The binder covers a patch of 3-oxoacyl-[acyl-carrier-protein] reductase FabG where the edge of a β-sheet lies between helices. This surface offers exposed backbone and small to medium nonpolar side chains, bordered by charged residues. None of the binders described here has been made or assayed, and all structures and binding effects are computed.

Target sequence: MTEAAARSERGVALVTGGARRIGRAICLKLAQAGFDVAIHHHASGDDARTLADEIGGLGRRACLLQADLTDEARVRALIPAAVEALGPVSVLVNNASVFEDDRIGALTRDSWDLHLDTNLRAPIVLAEALAAQAVEGAVVNLLDQKVLKPDPRFFSYSLSRNGLWWATQTLAQALAPGIRVNGVGPGPTLPSIHQTPEEFAAEARATLLETPGSPEAVAEAVLWLIDARMVTGQMIAVDGGQHLAWRTPDIQE

Starting minibinder, 67 residues: SKKYGEFDIAELVIRDNPEIYGGADPVAIETYDKDIFTIVYKKGDKILKPIVRYDANTGEYEIKKEE

Backbone model:
Amino acid sequence: MTEAAARSERGVALVTGGARRIGRAICLKLAQAGFDVAIHHHASGDDARTLADEIGGLGRRACLLQADLTDEARVRALIPAAVEALGPVSVLVNNASVFEDDRIGALTRDSWDLHLDTNLRAPIVLAEALAAQAVEGAVVNLLDQKVLKPDPRFFSYSLSRNGLWWATQTLAQALAPGIRVNGVGPGPTLPSIHQTPEEFAAEARATLLETPGSPEAVAEAVLWLIDARMVTGQMIAVDGGQHLAWRTPDIQE
Amino acid sequence: SKKYGEFDIAELVIRDNPEIYGGADPVAIETYDKDIFTIVYKKGDKILKPIVRYDANTGEYEIKKEE
Repeated sequence: MTEAAARSERGVALVTGGARRIGRAICLKLAQAGFDVAIHHHASGDDARTLADEIGGLGRRACLLQADLTDEARVRALIPAAVEALGPVSVLVNNASVFEDDRIGALTRDSWDLHLDTNLRAPIVLAEALAAQAVEGAVVNLLDQKVLKPDPRFFSYSLSRNGLWWATQTLAQALAPGIRVNGVGPGPTLPSIHQTPEEFAAEARATLLETPGSPEAVAEAVLWLIDARMVTGQMIAVDGGQHLAWRTPDIQE
Repeated sequence: SKKYGEFDIAELVIRDNPEIYGGADPVAIETYDKDIFTIVYKKGDKILKPIVRYDANTGEYEIKKEE
């Protein structure tokens, strides 16, 4: 089956951090929905190649893009490179992120810059590049349920996610009517680099729905937002109700 | 045998063919089959798109002349 010659019915989607975890599920969901997929990764080339082979098996085209998202020149080149490989990009999913713990009293320039460059500036630069094509499109920003329920841990990470939530709203304003911009806020979906499996399981059990999410559930929400023509500037928490937890020590029943 | 990723192979293509690909930046990989892919190079304002066959068993690659 020489399916690779067929032009996509839905256009091209670029997914940052697309090789692993949630990004992989998003890429597969979009390919199944008829998109050709530009898979961005930084250091996950083997996983990206495996995913591209799977997408080819679905009858869709894929391309691989490699960039450190802290390198702005490389970030600015991503949309043009996807266009050269697959044609105009109509969907951008800003999924790549970094997640390091820092606290007031111990913030460093390095942790600030890492989170702000990767989680905030790169998504905005990419949204600008998408808009510069002058085609209709959609942006979905992967956020975090933490934007709806702050706590003081992971300080600069949380600032980057809140900044991107603010930018989701203002980019939706600035890029209307041609481009809609929305967000998905996952909760406990896969263990972070900071968790043992037991810690992850405990976190998941503590949500209102008492179960972890899944990369597939996040990907479903992403696709829904891409198709939701009357929705812009919104965020959907896919967190099992984590941000709505209400049993705190001062509540005694 | 040694296994290279597509962007690693893109750097080998530059090393082995400096008159054509010297100064080029590999910006994307277009995938087709497991062994065949296109490297998208940006060299100044030019785009170069060699098609490469890579044999993971031998660790060798071949640039195909046709697009």

At the start, the binder's first strand pairs with the target through a backbone hydrogen bond from I29 to target L64. Its first helix lies alongside, and binder I47 and K49 reach target E84. Each mutant is built on the running best, initially this design, and compared with it.

Upon E6P, the complex is predicted to form far less readily. E6, in the binder's first helix, makes a salt bridge with target R49, whereas the mutant cannot be placed on the target with confidence. Proline removes the charge and lacks the amide hydrogen used in helical bonding, and either could contribute. E6 stays.

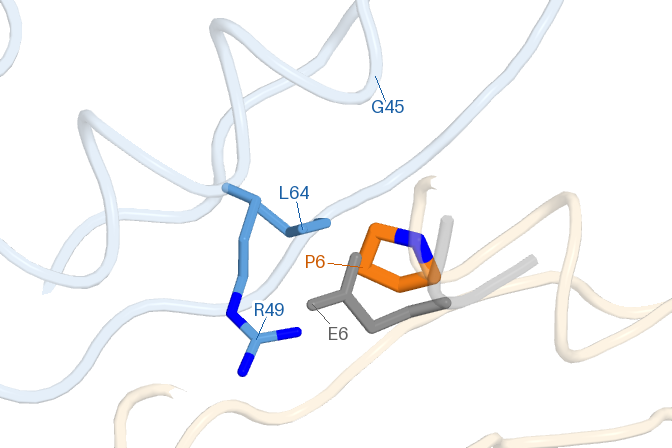
E6P is shown with target G45, R49 and L64, with the old side chain in gray, the new one in orange and target residues in blue. These views use one predicted model apiece and draw its polar contacts as dashes; the text follows the consensus of the predictions, so the two can differ.

The computed effect of D25E with I29V on binding is negative. In the first strand, D25 pairs with target R74, and I29 rests against target L64 beside their backbone hydrogen bond. The mutant has no reliable pose. Both mutations preserve chemical character, which suggests that side-chain length matters at one or both sites. Neither is kept.

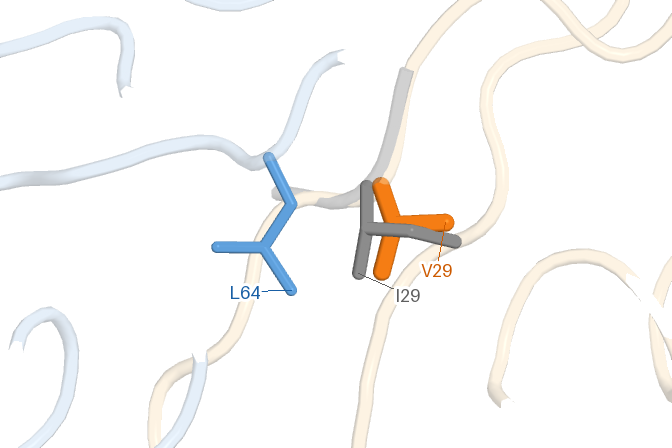
I29V is shown with target L64.

Carrying F7W and T31V, the binder is essentially unchanged in predicted binding. W7 in the first helix covers target L64, L65 and Q66, as F7 does. In the first strand, T31 touches only target L64, while V31 also meets R49 and A52 and forms a backbone hydrogen bond with A62. The added contacts bring no net gain, and the starting design remains the running best.

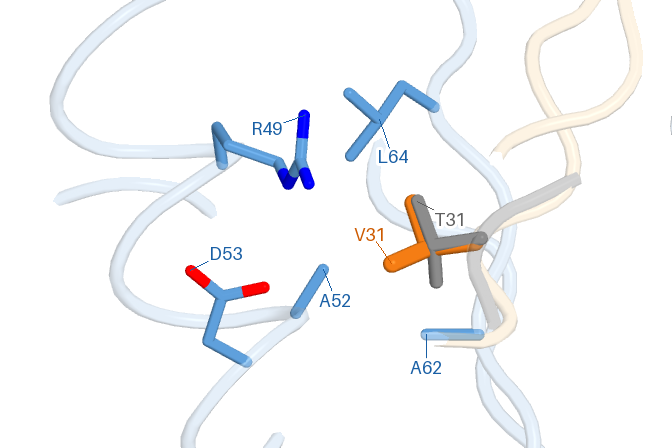
T31V in the double mutant is shown with target R49, A52, D53, A62 and L64.

Predicted affinity following T31V alone increases greatly. Valine replaces the threonine hydroxyl with a methyl group, again packing against target R49, A52 and L64 and extending the backbone pairing to A62. Binder D33 gains a backbone hydrogen bond to target R49, and binder K3 no longer sits near that like charge. A nonpolar, strand-favoring residue appears to suit this site, and by inference F7W cancels its benefit in the preceding mutant. T31V is carried forward.

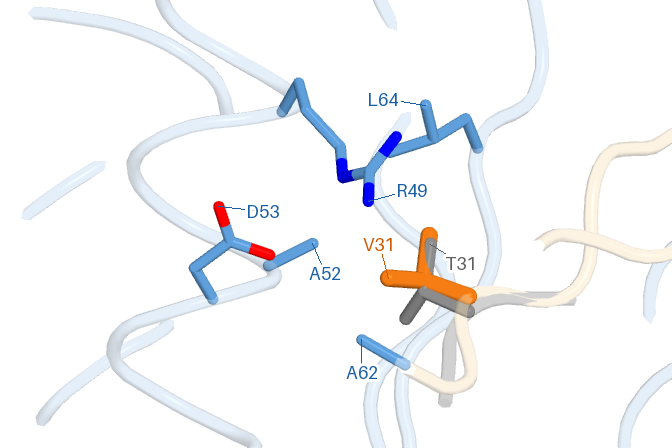
T31V is shown with target R49, A52, D53, A62 and L64.

The A28T mutation is expected to leave the binder much less able to bind. A28 in the first strand lies against target A81, and with threonine there is no dependable bound arrangement. A branched, polar side chain may be hard to accommodate where the chains approach so closely. Alanine is retained.

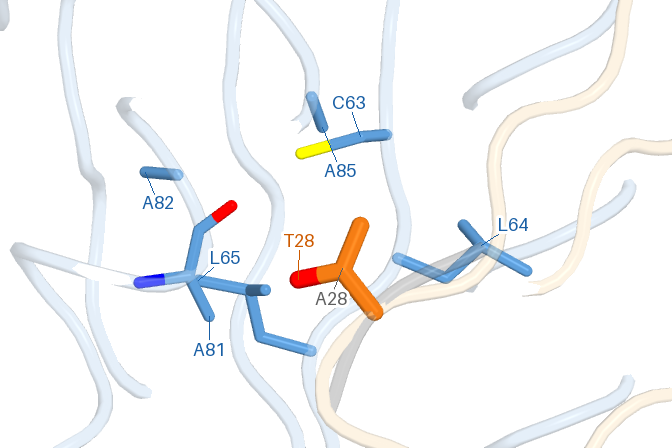
A28T is laid onto the earlier design's pose, with target C63, L64, L65, A81, A82 and A85.

If A28F and I29Q are introduced, the running best is predicted to be the better binder by far. The contact of A28 with target A81 and those of I29 with target L64 give way to an uncertain placement. Phenylalanine may crowd the interface, and glutamine may support the paired strand less well than isoleucine, but their effects cannot be separated. Both are dropped.

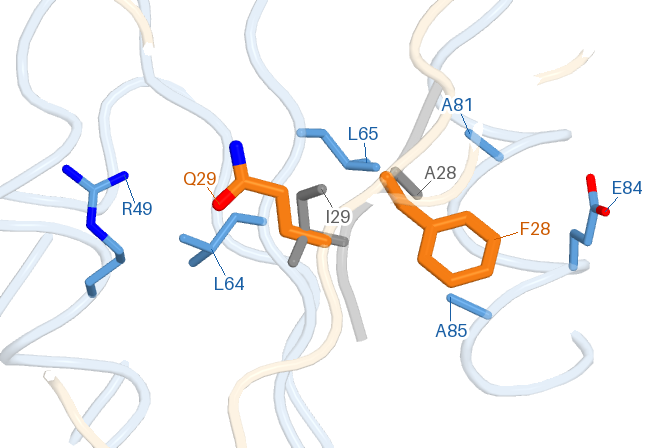
A28F and I29Q are shown with target R49, L64, L65, A81, E84 and A85.

Upon D25W with K34W, the modelled complex forms much less readily. In the running best, D25 makes its salt bridge with target R74, and the backbone of loop residue K34 bonds to target R49. No convincing pose emerges for the mutant. Loss of the acid is a plausible cause, as is the bulk of either tryptophan, and the pair is set aside.

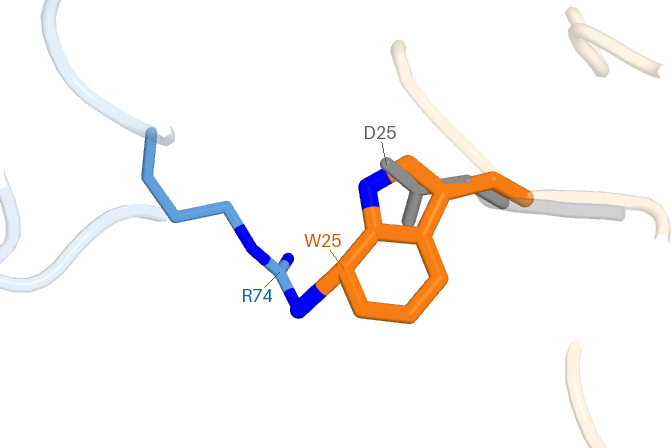
D25W is shown with target R74.

The predicted effect of K64L on binding is about neutral. This binder loop position makes no lasting contact with the target as either lysine or leucine, which probably explains why its charge matters little. The running best keeps lysine.

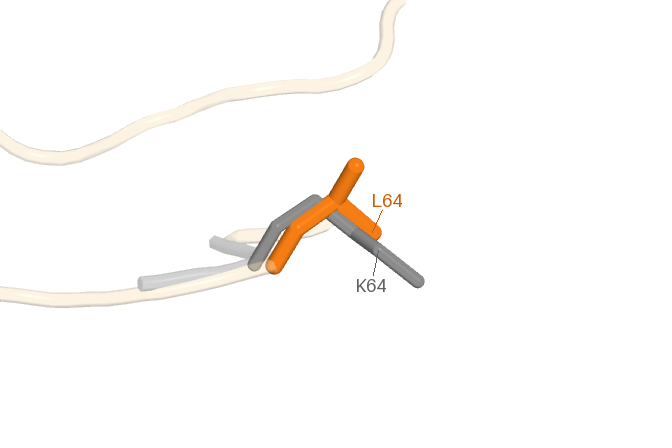
Binder mutation K64L is shown, with no target residue near enough to draw.

Carrying F7D, the binder is severely impaired in computed binding. The F7 ring lies across target L64, L65 and Q66, while the aspartate mutant has no well-defined position on the target. A short, charged side chain presumably cannot replace that broad packing and is costly to remove from water. F7 stays.

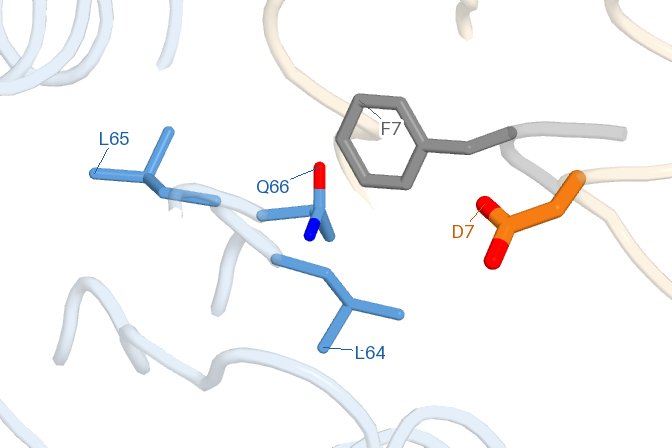
F7D is shown with target L64, L65 and Q66.

Following F37I with T38R, both in the second strand, modelled affinity increases. Residue 37 only grazes target R49 before and after. T38 has no persistent contact, whereas R38 hydrogen-bonds to the backbone of target A85, despite approaching the like charge of target R61. Binder E30 shifts from target A85 to L86 and gains a salt bridge with R61, and binder E6 adds packing against target L64. This rearrangement may underlie the gain, although neither mutation can be credited alone. Both enter the running best.

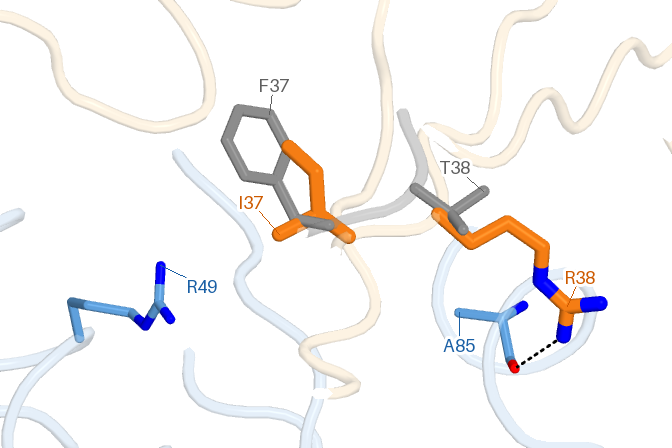
T38R and F37I are shown with target R49 and A85.

The A28Y mutant is predicted to be far less able to bind the target. Where A28 touches target A81, Y28 meets target R49, A52, A62 and L64, and the binder adopts a different pose. The ring probably cannot fit in the original site, consistent with the other enlargements of this residue. A28 is kept.

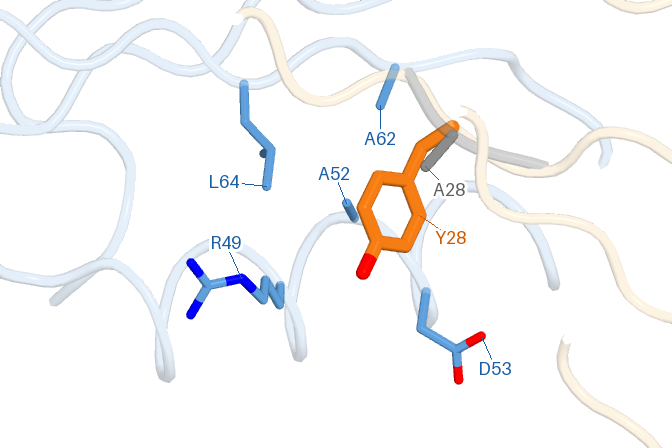
A28Y is shown with target R49, A52, D53, A62 and L64, with the old binder laid onto the mutant's pose.

If V40A is made, the running best is expected to remain much the stronger binder. V40 in the second strand rests on target E84 and A85, while alanine makes no stable contact. Binder R38 also loses its bond to target A85 and its proximity to R61. Valine seems to supply the reach needed to seat this strand against the target helix, and it is retained.

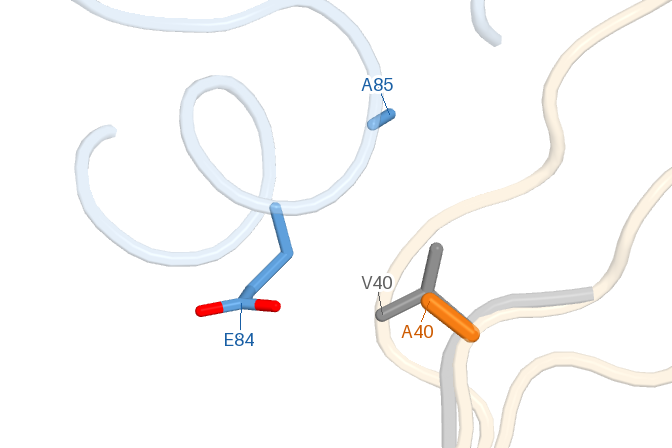
V40A is shown with target E84 and A85.

Upon R38K, the complex is computed to form about as readily. Lysine stays near target R61 but lacks the hydrogen bond that arginine makes to the backbone of target A85. That bond therefore appears to contribute little, and it is unlikely to explain the earlier gain by itself. R38 remains in the running best.

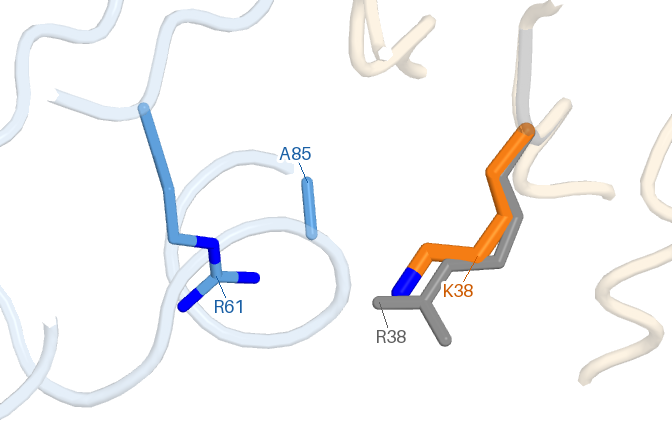
R38K is shown with target R61 and A85.

The effect of Y32L on predicted binding is positive. Neither tyrosine nor leucine at this first-strand position holds a consistent contact with the target, and binder R38 loses its hydrogen bond to target A85. The contacts do not explain the improvement. Y32L is carried forward.

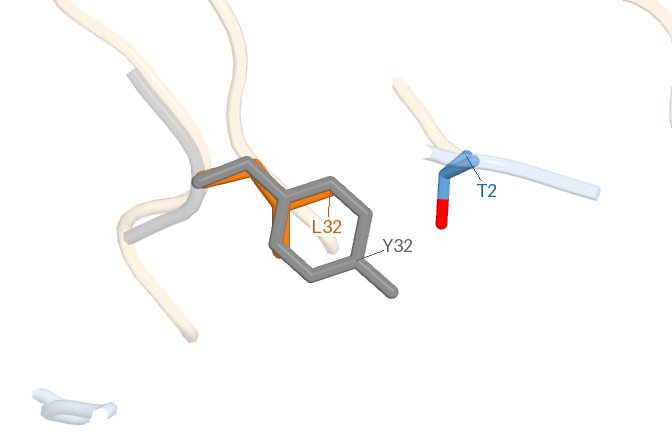
Y32L is shown with target T2.

Carrying V31W and I47K, the binder is predicted to be greatly impaired. V31 fits against target R49, A52 and L64 while pairing with A62, and I47 in the third strand leans on target E84. The mutant cannot be positioned reliably. Tryptophan may be too large for the valine site, and lysine, although opposite in charge to E84, may pack less well than isoleucine. The cause is unresolved, and neither mutation is kept.

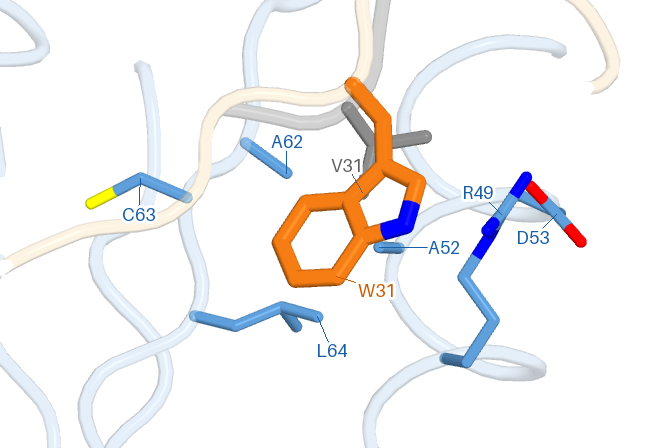
V31W is laid onto the earlier design's pose, with target R49, A52, D53, A62, C63 and L64.

Computed affinity following E30Y decreases sharply. E30 in the first strand forms a salt bridge with target R61 and lies against target L86, whereas the mutant's placement is uncertain. Tyrosine adds bulk and removes a negative charge that may also ease the approach of binder R38 to target R61. E30 stays.

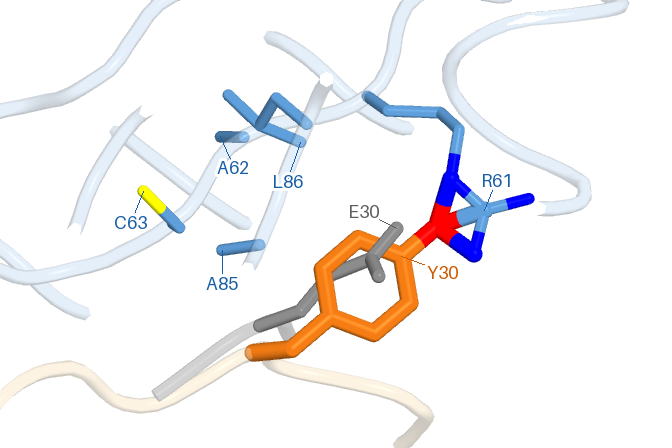
E30Y is shown with target R61, A62, C63, A85 and L86.

The V40Q mutation is expected to leave the binder less able to bind. In place of valine's packing against target E84 and A85, glutamine contacts A81 and E84 and hydrogen-bonds to the A81 backbone. Binder I29 gains packing with target L64, but binder A28 loses target A81, and binder E30 exchanges target R61 and L86 for A85. The longer polar side chain seems to disturb its neighbors more than its new bond repays. V40 is retained.

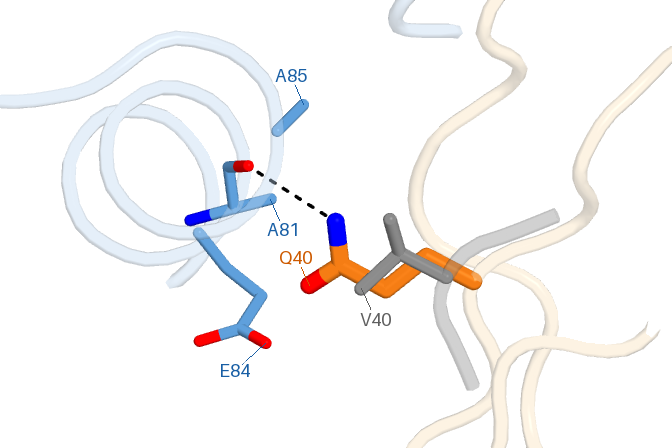
V40Q is shown with target A81, E84 and A85.

The best design overall carries T31V, Y32L, F37I and T38R. It is predicted to bind far better than the starting design, and its interface is modelled with confidence.

Final sequence: SKKYGEFDIAELVIRDNPEIYGGADPVAIEVLDKDIIRIVYKKGDKILKPIVRYDANTGEYEIKKEE

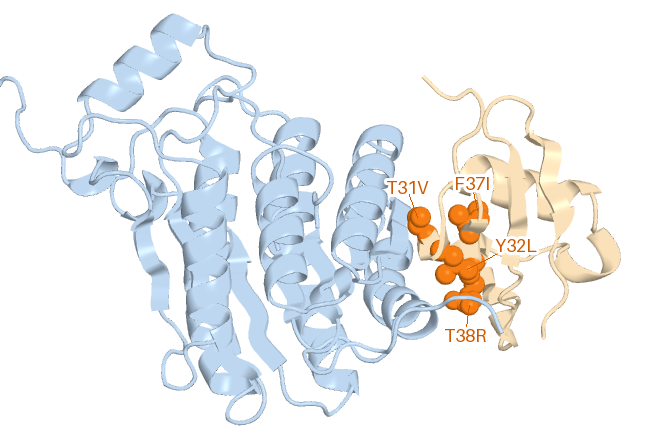
The whole final complex is shown with the target in pale blue, the binder in pale orange and the side chains that differ from the start as orange spheres.

On this surface of FabG, the predictions favor a binder strand that pairs with the backbone of target A62 and L64 through positions 31 and 29. Compact nonpolar side chains suit the center of the interface: valine at 31 against target R49, A52 and L64, alanine at 28 against target A81, and valine at 40 against target E84 and A85. Phenylalanine at 7 covers target L64 to Q66. Around this center, the favored design sets acids against the target's arginines, with E6 at R49, D25 at R74 and E30 at R61, while binder I47 and K49 engage target E84. Leucine at 32 is favored for reasons the contacts leave open, as is I37 combined with arginine or lysine at 38.

The predictions disfavor enlarging binder residue 28, shrinking V40 or making it long and polar, and placing proline at 6, aspartate at 7 or tyrosine at 30. Tryptophan at 7 appears unfavorable by inference, while the evidence against changing D25, I29, K34 or I47, or placing tryptophan at 31, comes only from double mutants. Overall, close fit along the paired strand and complementary charges at its edges appear to count for more than an added side-chain hydrogen bond.